This site asks a binder to satisfy several kinds of chemistry in a small space. On the target, a bacterial Roadblock/LAMTOR2 domain-containing protein, greasy side chains lie beside a pair of aspartates, an arginine and the polar backbone of a strand.

Target sequence: MNIQKLNGCLEGLRKDLGDGLLASSIVSTDDGQVLVATDRSNTAGATLLNEITASIREGLKTYPVELGQYYYIDVAGNMGILAIPFGDYQWAIVVNKKQVKLGLLLNVVLPNIINAFEDAVVS

The starting binder is a nanobody: EVQLVESGGGLVQPGGSLRLSCAASDYISDFLETGWYRQAPGKGREFVAAIYYDGFTNYADSVKGRFTISRDNSKNTVYLQMNSLRAEDTAVYYCAARDIDDLGRRYWGQGTQVTVSS

This is the structural model for those sequences.
């Protein structure tokens, strides 16, 4: 896993979402450090999203089921947050809901970027 | 194998200053980031500050405005200037670096003790 492959993931996402992409980063869940970002000054909440993912995993043990490949947070106003945890890493994505329709995001964009992300982490 | 060697720790009074150094056996440009973590007795290791290959810096909220991370590429050394030290800054300070070619790989120093006591 190297910086060029992770930046390739961000570049592919930017092509898919255009101006609808507000922010994106790939972080280490162990220490919260940002490995790559579209804007490193705009990575606030990476630690919060890591904590949210951990809380979801802990809560799901009760039923018991496991978290799948992603979750989405519908934020009040015009933002949506997509989290893609994989291994010791998480891809955080913030979109403008007015420009990015959820159906397009989840059914067209997401499968491709998950494959690219998993490839980048394991290779 | 990359080796990181910390120096500059010691005993200092509250309000005092210390400068920590982390000397790397390889070029620091070969790391995505180099940074400092600290561990107080009975607590987990916590992030303090990091400097990235392109000069971007990041700080824990507890040290912003008091600590400054910097680097000297010609000496393969990263520095942590610690000002306005407080008793709660007492800890073993570890240097850590992340391999830019294998982002899953991290290297750790042995640590240097900082004690803030009157």
């Amino acid at each position: 896993m190297n910086i060029q492959k992770l930046n390739g993931c961000l570049e592919g996402l930017r092509k898919d979402l255009g101006d609808g992409l507000l922010a994106s980063s790939i972080v280490s869940t162990d220490d919260g450090q940002v490995l790559v970002a579209t804007d490193r000054s705009n990575t606030a909440g990476a630690t919060l999203l890591n904590e949210i993912t951990a809380s979801i995993r802990e809560g799901l043990k009760t039923y018991p089921v496991e978290l799948g490949q992603y979750y989405y947070i519908d934020v009040a106003g015009n933002m949506g947050i997509l989290a893609i945890p994989f291994g010791d890493y998480q891809w955080a994505i913030v979109v403008n809901k007015k420009q990015v329709k959820l159906g397009l995001l989840l059914n067209v964009v997401l499968p491709n970027i998950i494959n690219a992300f998993e490839d980048a982490v394991v290779s | 194998e990359v080796q990181l060697v910390e120096s500059g720790g010691g005993l200092v009074q509250p309000g005092g200053s210390l400068r920590l150094s982390c000397a790397a056996s390889d070029y620091i440009s070969d790391f995505l980031e180099t940074g400092w973590y600290r561990q107080a007795p009975g607590k987990g290791r916590e992030f303090v500050a990091a400097i990235y290959y392109d000069g971007f810096t990041n700080y824990a909220d507890s040290v912003k405005g008091r600590f400054t991370i910097s680097r000297d590429n010609s000496k393969n050394t990263v520095y942590l200037q610690m000002n306005s030290l407080r008793a709660e800054d007492t800890a073993v300070y570890y240097c850590a670096a992340r391999d830019i070619d294998d982002l899953g790989r991290r290297y750790w120093g042995q640590g240097t003790q900082v004690t803030v006591s009157s």

Every structure and binding effect described here is computed rather than measured. Numbering runs sequentially along each chain, without an antibody scheme. Substitutions are always in the binder, and each design is compared with the parent sequence, the best one so far.

Binder L32, in CDR1, packs against the target's strand residue L35. What does L32Y do to predicted affinity?

Result: It leaves it about the same, and the parent sequence stays. The tyrosine reaches target I3 and hydrogen-bonds to the backbone of target L35. Nearby contacts are both made and broken, and may cancel out.

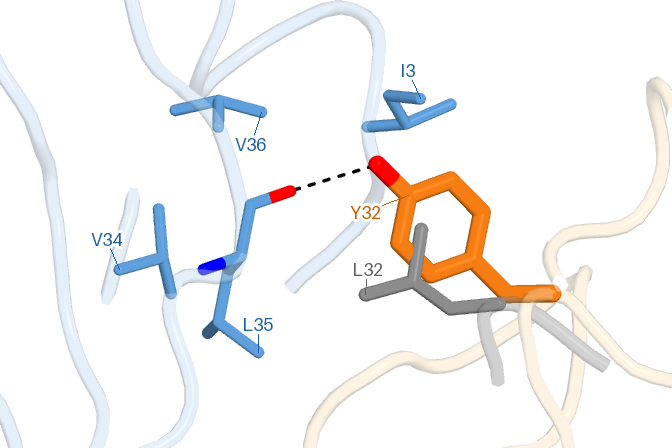
L32Y near target I3, V34, L35 and V36, with the old side chain gray, the new one orange and target residues blue. Each close-up shows one of several predicted models, with close polar atoms joined by dashes; only those that persist from model to model count as bonds in the text.

Binder F56, in CDR2, rests against the target's loop residue R40. Does F56N reduce predicted affinity?

Result: Yes, sharply, and it is discarded. The design has no reliable modelled pose. A small amide probably cannot replace the broad face that a ring offers an arginine.

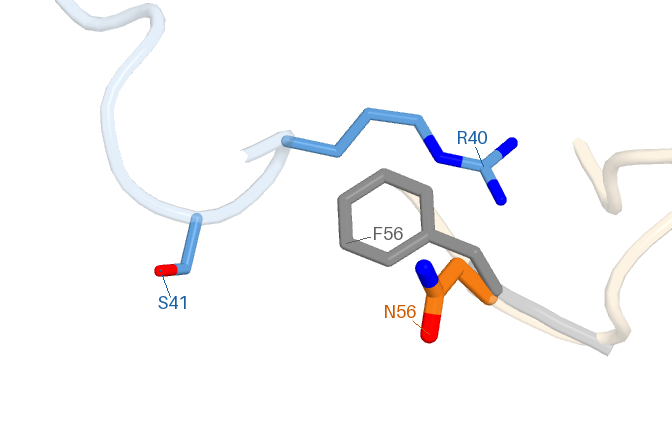
F56N overlaid on the parent's pose, with target R40 and S41.

Binder Y52, also in CDR2, hydrogen-bonds to target Q33 and the backbone of target V34. Does Y52D impair modelled binding?

Result: Yes, severely, so the parent sequence stands. The binder can no longer be placed with confidence. Aspartate is presumably too short to reach tyrosine's partners.

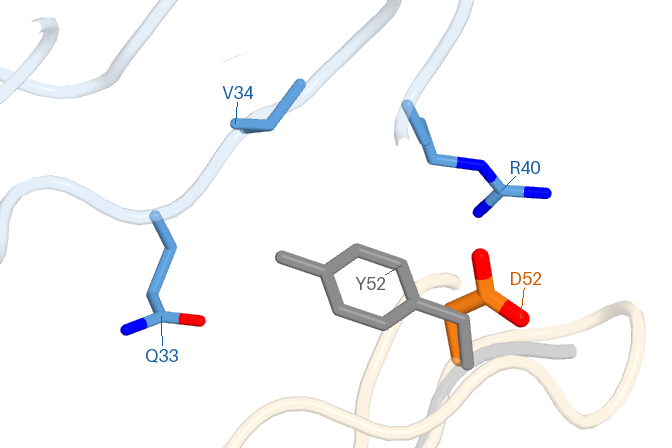
Y52D overlaid on the parent's pose, with target Q33, V34 and R40.

Binder E33, in CDR1, sits near the like-charged target D31, while binder G104, in CDR3, grazes target M1 and Y89. Say we engineer E33V+G104S: gain, loss or no real change in predicted binding?

Result: Gain, and both substitutions enter the parent sequence. The valine packs against target Q33, the serine stays marginal, and binder R98 adds hydrogen bonds to target S28 and Q33. Relief of charge repulsion is a plausible cause, though neither substitution is tested alone.

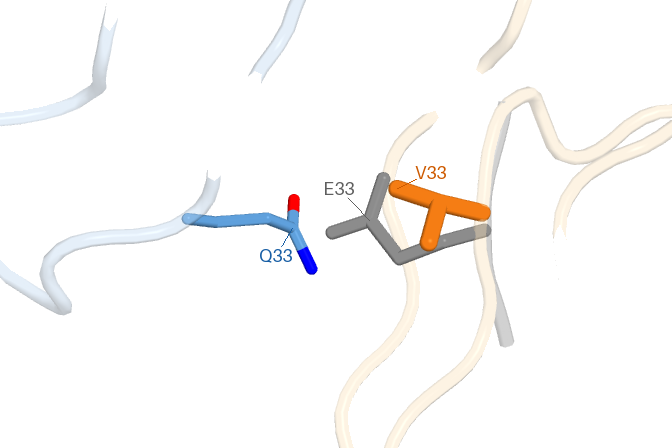
E33V beside target Q33.

Binder Y52 now hydrogen-bonds only to the backbone of target V34. What is the expected effect of Y52V on binding?

Result: It is expected to diminish binding and is dropped. Valine merely brushes target R40, and binder L32 loses its contact with target L35. The position seems to need reach and a hydrogen-bonding tip, and valine has neither.

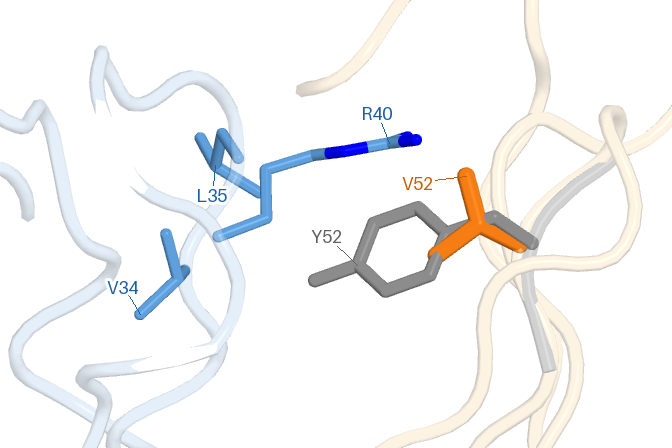
Y52V with target V34, L35 and R40.

Binder R106, in CDR3, forms salt bridges with target D30 and D31. What does R106L do to predicted affinity?

Result: It changes little, and arginine stays. Leucine packs against target D31. Salt bridges exposed to water often contribute little, which may be why packing can stand in for them here.

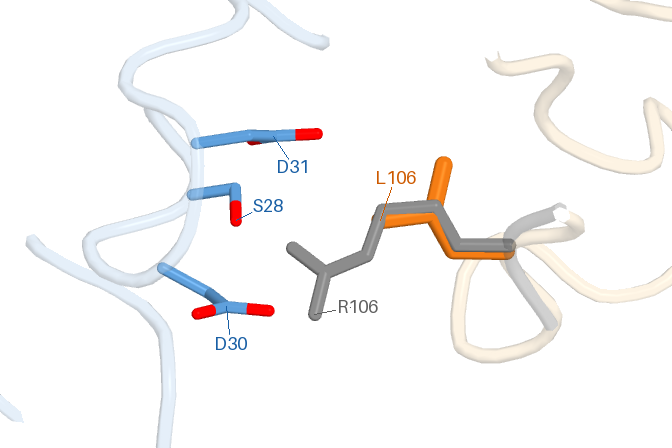
R106L with target S28, D30 and D31.

Binder V33 packs against target Q33. Does V33I reduce predicted affinity?

Result: No, it stays about level, and valine is retained. Isoleucine also reaches target L35, but binder L103 loses contact with target I3, perhaps an even trade.

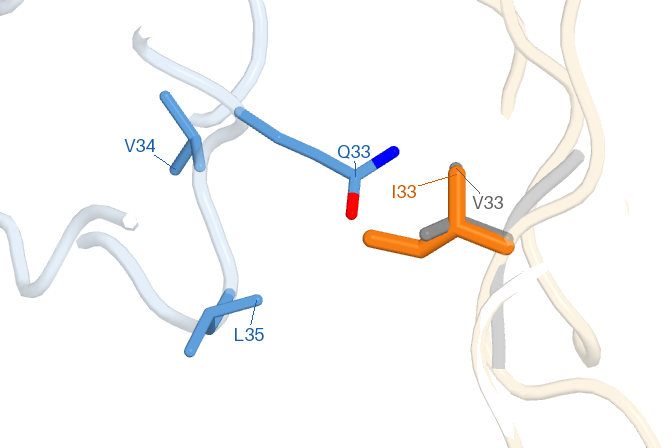
V33I with target Q33, V34 and L35.

Binder S104 lies at the fringe of target M1 and Y89. Does S104A impair modelled binding?

Result: No, binding is left essentially intact, and the parent sequence is unchanged. Alanine makes the same glancing contacts, suggesting that the serine hydroxyl matters little.

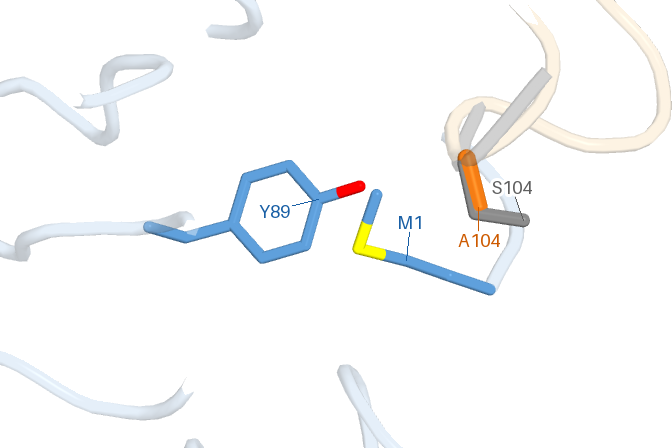
S104A with target M1 and Y89.

Binder D101, in CDR3, only skims target M1 and N2. Say we introduce D101N: gain, loss or no real change in predicted binding?

Result: Gain, and it joins the parent sequence. Asparagine is just as peripheral, so the contacts do not explain this. Shedding a negative charge might suit an acidic site or steady the loop.

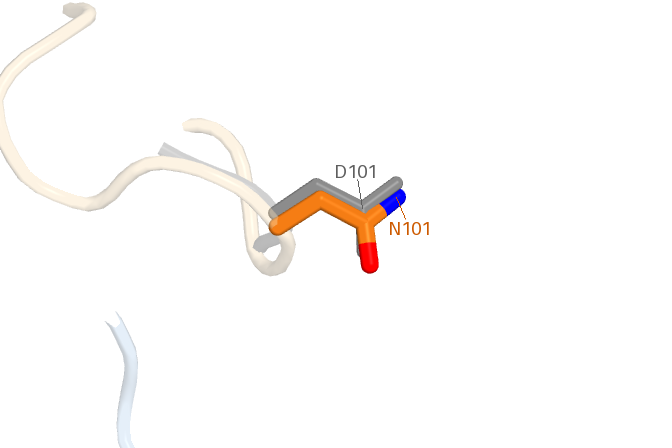
D101N, with no target residue close enough to be drawn.

Binder Y52 bonds to the backbone of target V34 and packs against target R40, while binder S104 remains barely in contact with target M1 and Y89. What is the expected effect of Y52F+S104N on binding?

Result: The pair is expected to diminish binding and is set aside. The asparagine packs against target Y89 and hydrogen-bonds to it, but the phenylalanine makes only faint contacts. Binder L32 and Y53 also lose their packing on target L35 and I3, respectively. The missing hydroxyl is a likely cause, though the asparagine may contribute.

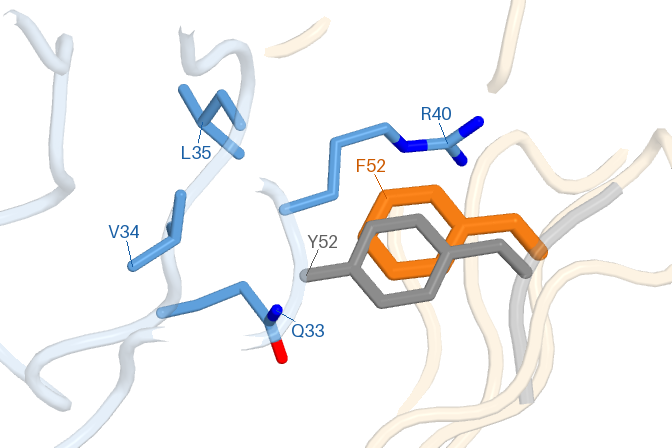
Y52F with target Q33, V34, L35 and R40.

Binder L32 still packs against target L35, in a parent sequence that now carries E33V+D101N+G104S. What does L32Y do to predicted affinity in this setting?

Result: It raises it greatly and is carried forward. The tyrosine packs against both target I3 and L35 and hydrogen-bonds to the L35 backbone. Binder Y52, Y59 and D102 gain hydrogen bonds to target Q33, T43 and M1, respectively, although some other contacts lapse.

The same substitution was neutral earlier, so its value depends on the surrounding sequence. The neighbouring valine may help the ring settle, but that is not tested separately.

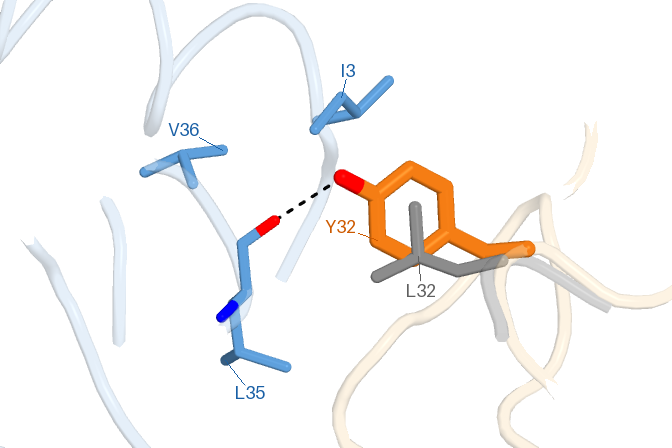
L32Y with target I3, L35 and V36.

Binder R98, in CDR3, hydrogen-bonds to target S28, forms a salt bridge with D31 and packs against L35. Binder S104 grazes target M1 and Y89. Does R98K+S104T reduce predicted affinity?

Result: Yes, by a large margin, and neither is kept. Lysine preserves the salt bridge and packing but loses the bond to target S28, while threonine packs against target M1. Binder Y59 and D102 lose their hydrogen bonds too. Arginine's branched head may serve several partners in a way lysine cannot, although the threonine could also be responsible.

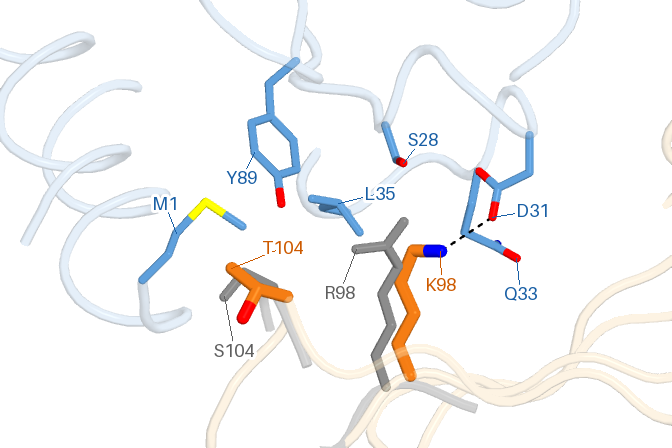
R98K+S104T with target M1, S28, D31, Q33, L35 and Y89.

Binder F56 now packs against target R40 and S41. Does F56G impair modelled binding?

Result: Yes, it is impaired, and phenylalanine stays. Glycine scarcely reaches target R40, again suggesting that the ring's surface is useful.

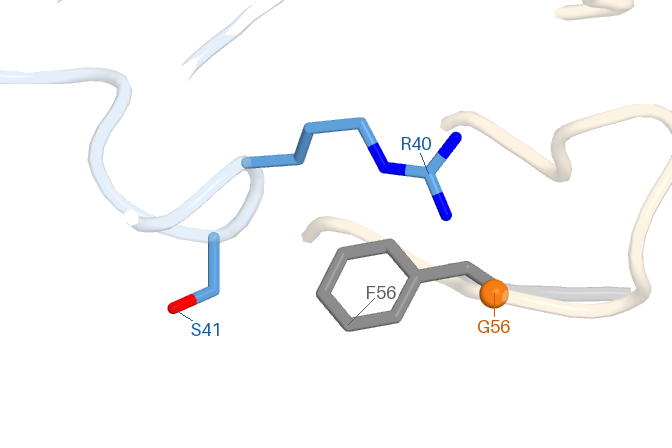
F56G with target R40 and S41.

Binder Y52 bonds to target Q33 and the V34 backbone and packs against R40, while binder R106 pairs with target D30 and D31. Say we engineer Y52H+R106Y: gain, loss or no real change in predicted binding?

Result: A large loss, so the parent sequence holds. Histidine only brushes tyrosine's former partners, and the new tyrosine at 106 finds no lasting contact. Since leucine was tolerated at 106 and every design altering 52 fares worse, histidine is the likelier cause, though the two are not separated.

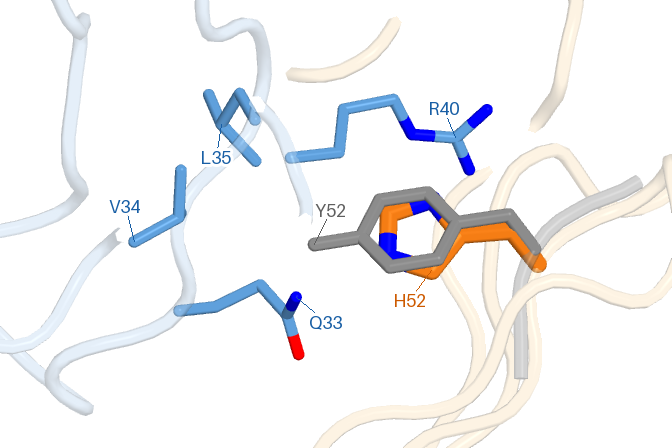
Y52H with target Q33, V34, L35 and R40.

Binder F56 lies against target R40 and S41. What is the expected effect of F56D on binding?

Result: It is expected to diminish binding and is not adopted. Aspartate packs against target R40 and forms a salt bridge with it, but contact with target S41 goes, as does binder F47's packing on target T43. Binder D54 already pairs with that arginine in the parent sequence, so another acid may be worth less than a ring.

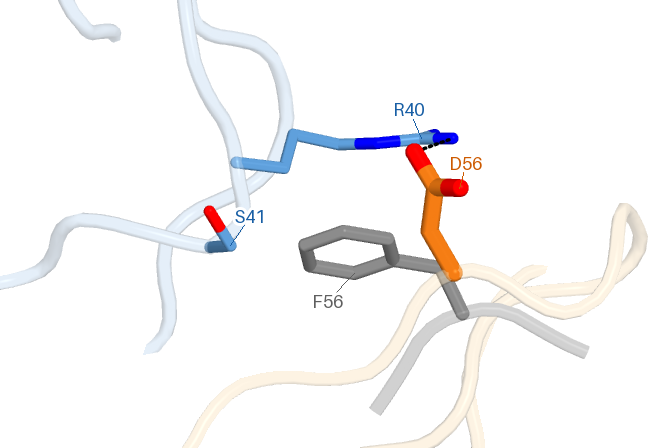
F56D with target R40 and S41.

The best design overall carries L32Y+E33V+D101N+G104S. It is predicted to bind far better than the starting nanobody, with a confidently modelled interface.

Final sequence: EVQLVESGGGLVQPGGSLRLSCAASDYISDFYVTGWYRQAPGKGREFVAAIYYDGFTNYADSVKGRFTISRDNSKNTVYLQMNSLRAEDTAVYYCAARDINDLSRRYWGQGTQVTVSS

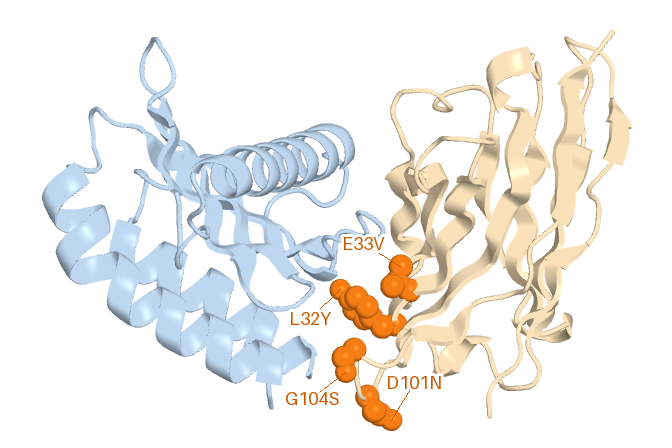
The whole final complex, with the target pale blue, the binder pale orange and side chains that differ from the start as orange spheres.

For this target, the predictions favor aromatic side chains at three binder positions. Tyrosine at 32, given suitable neighbours, covers target I3 and L35 while bonding to the strand backbone. Tyrosine at 52 bonds to target Q33 and V34, and phenylalanine at 56 lies against target R40 and S41.

They also favor keeping arginine at 98 to engage target S28, D31 and L35, with a branched nonpolar residue at 33 and a neutral amide at 101. Binder D54 and L103 contact target R40 and the N-terminus, respectively, but are never varied. There is some latitude at 104, for serine or alanine, and at 106, for arginine or leucine.

The predictions argue against shortening 52 or removing its hydroxyl, against trading the ring at 56 for a small residue even when it gains a salt bridge, and probably against an acid at 33, facing target D31.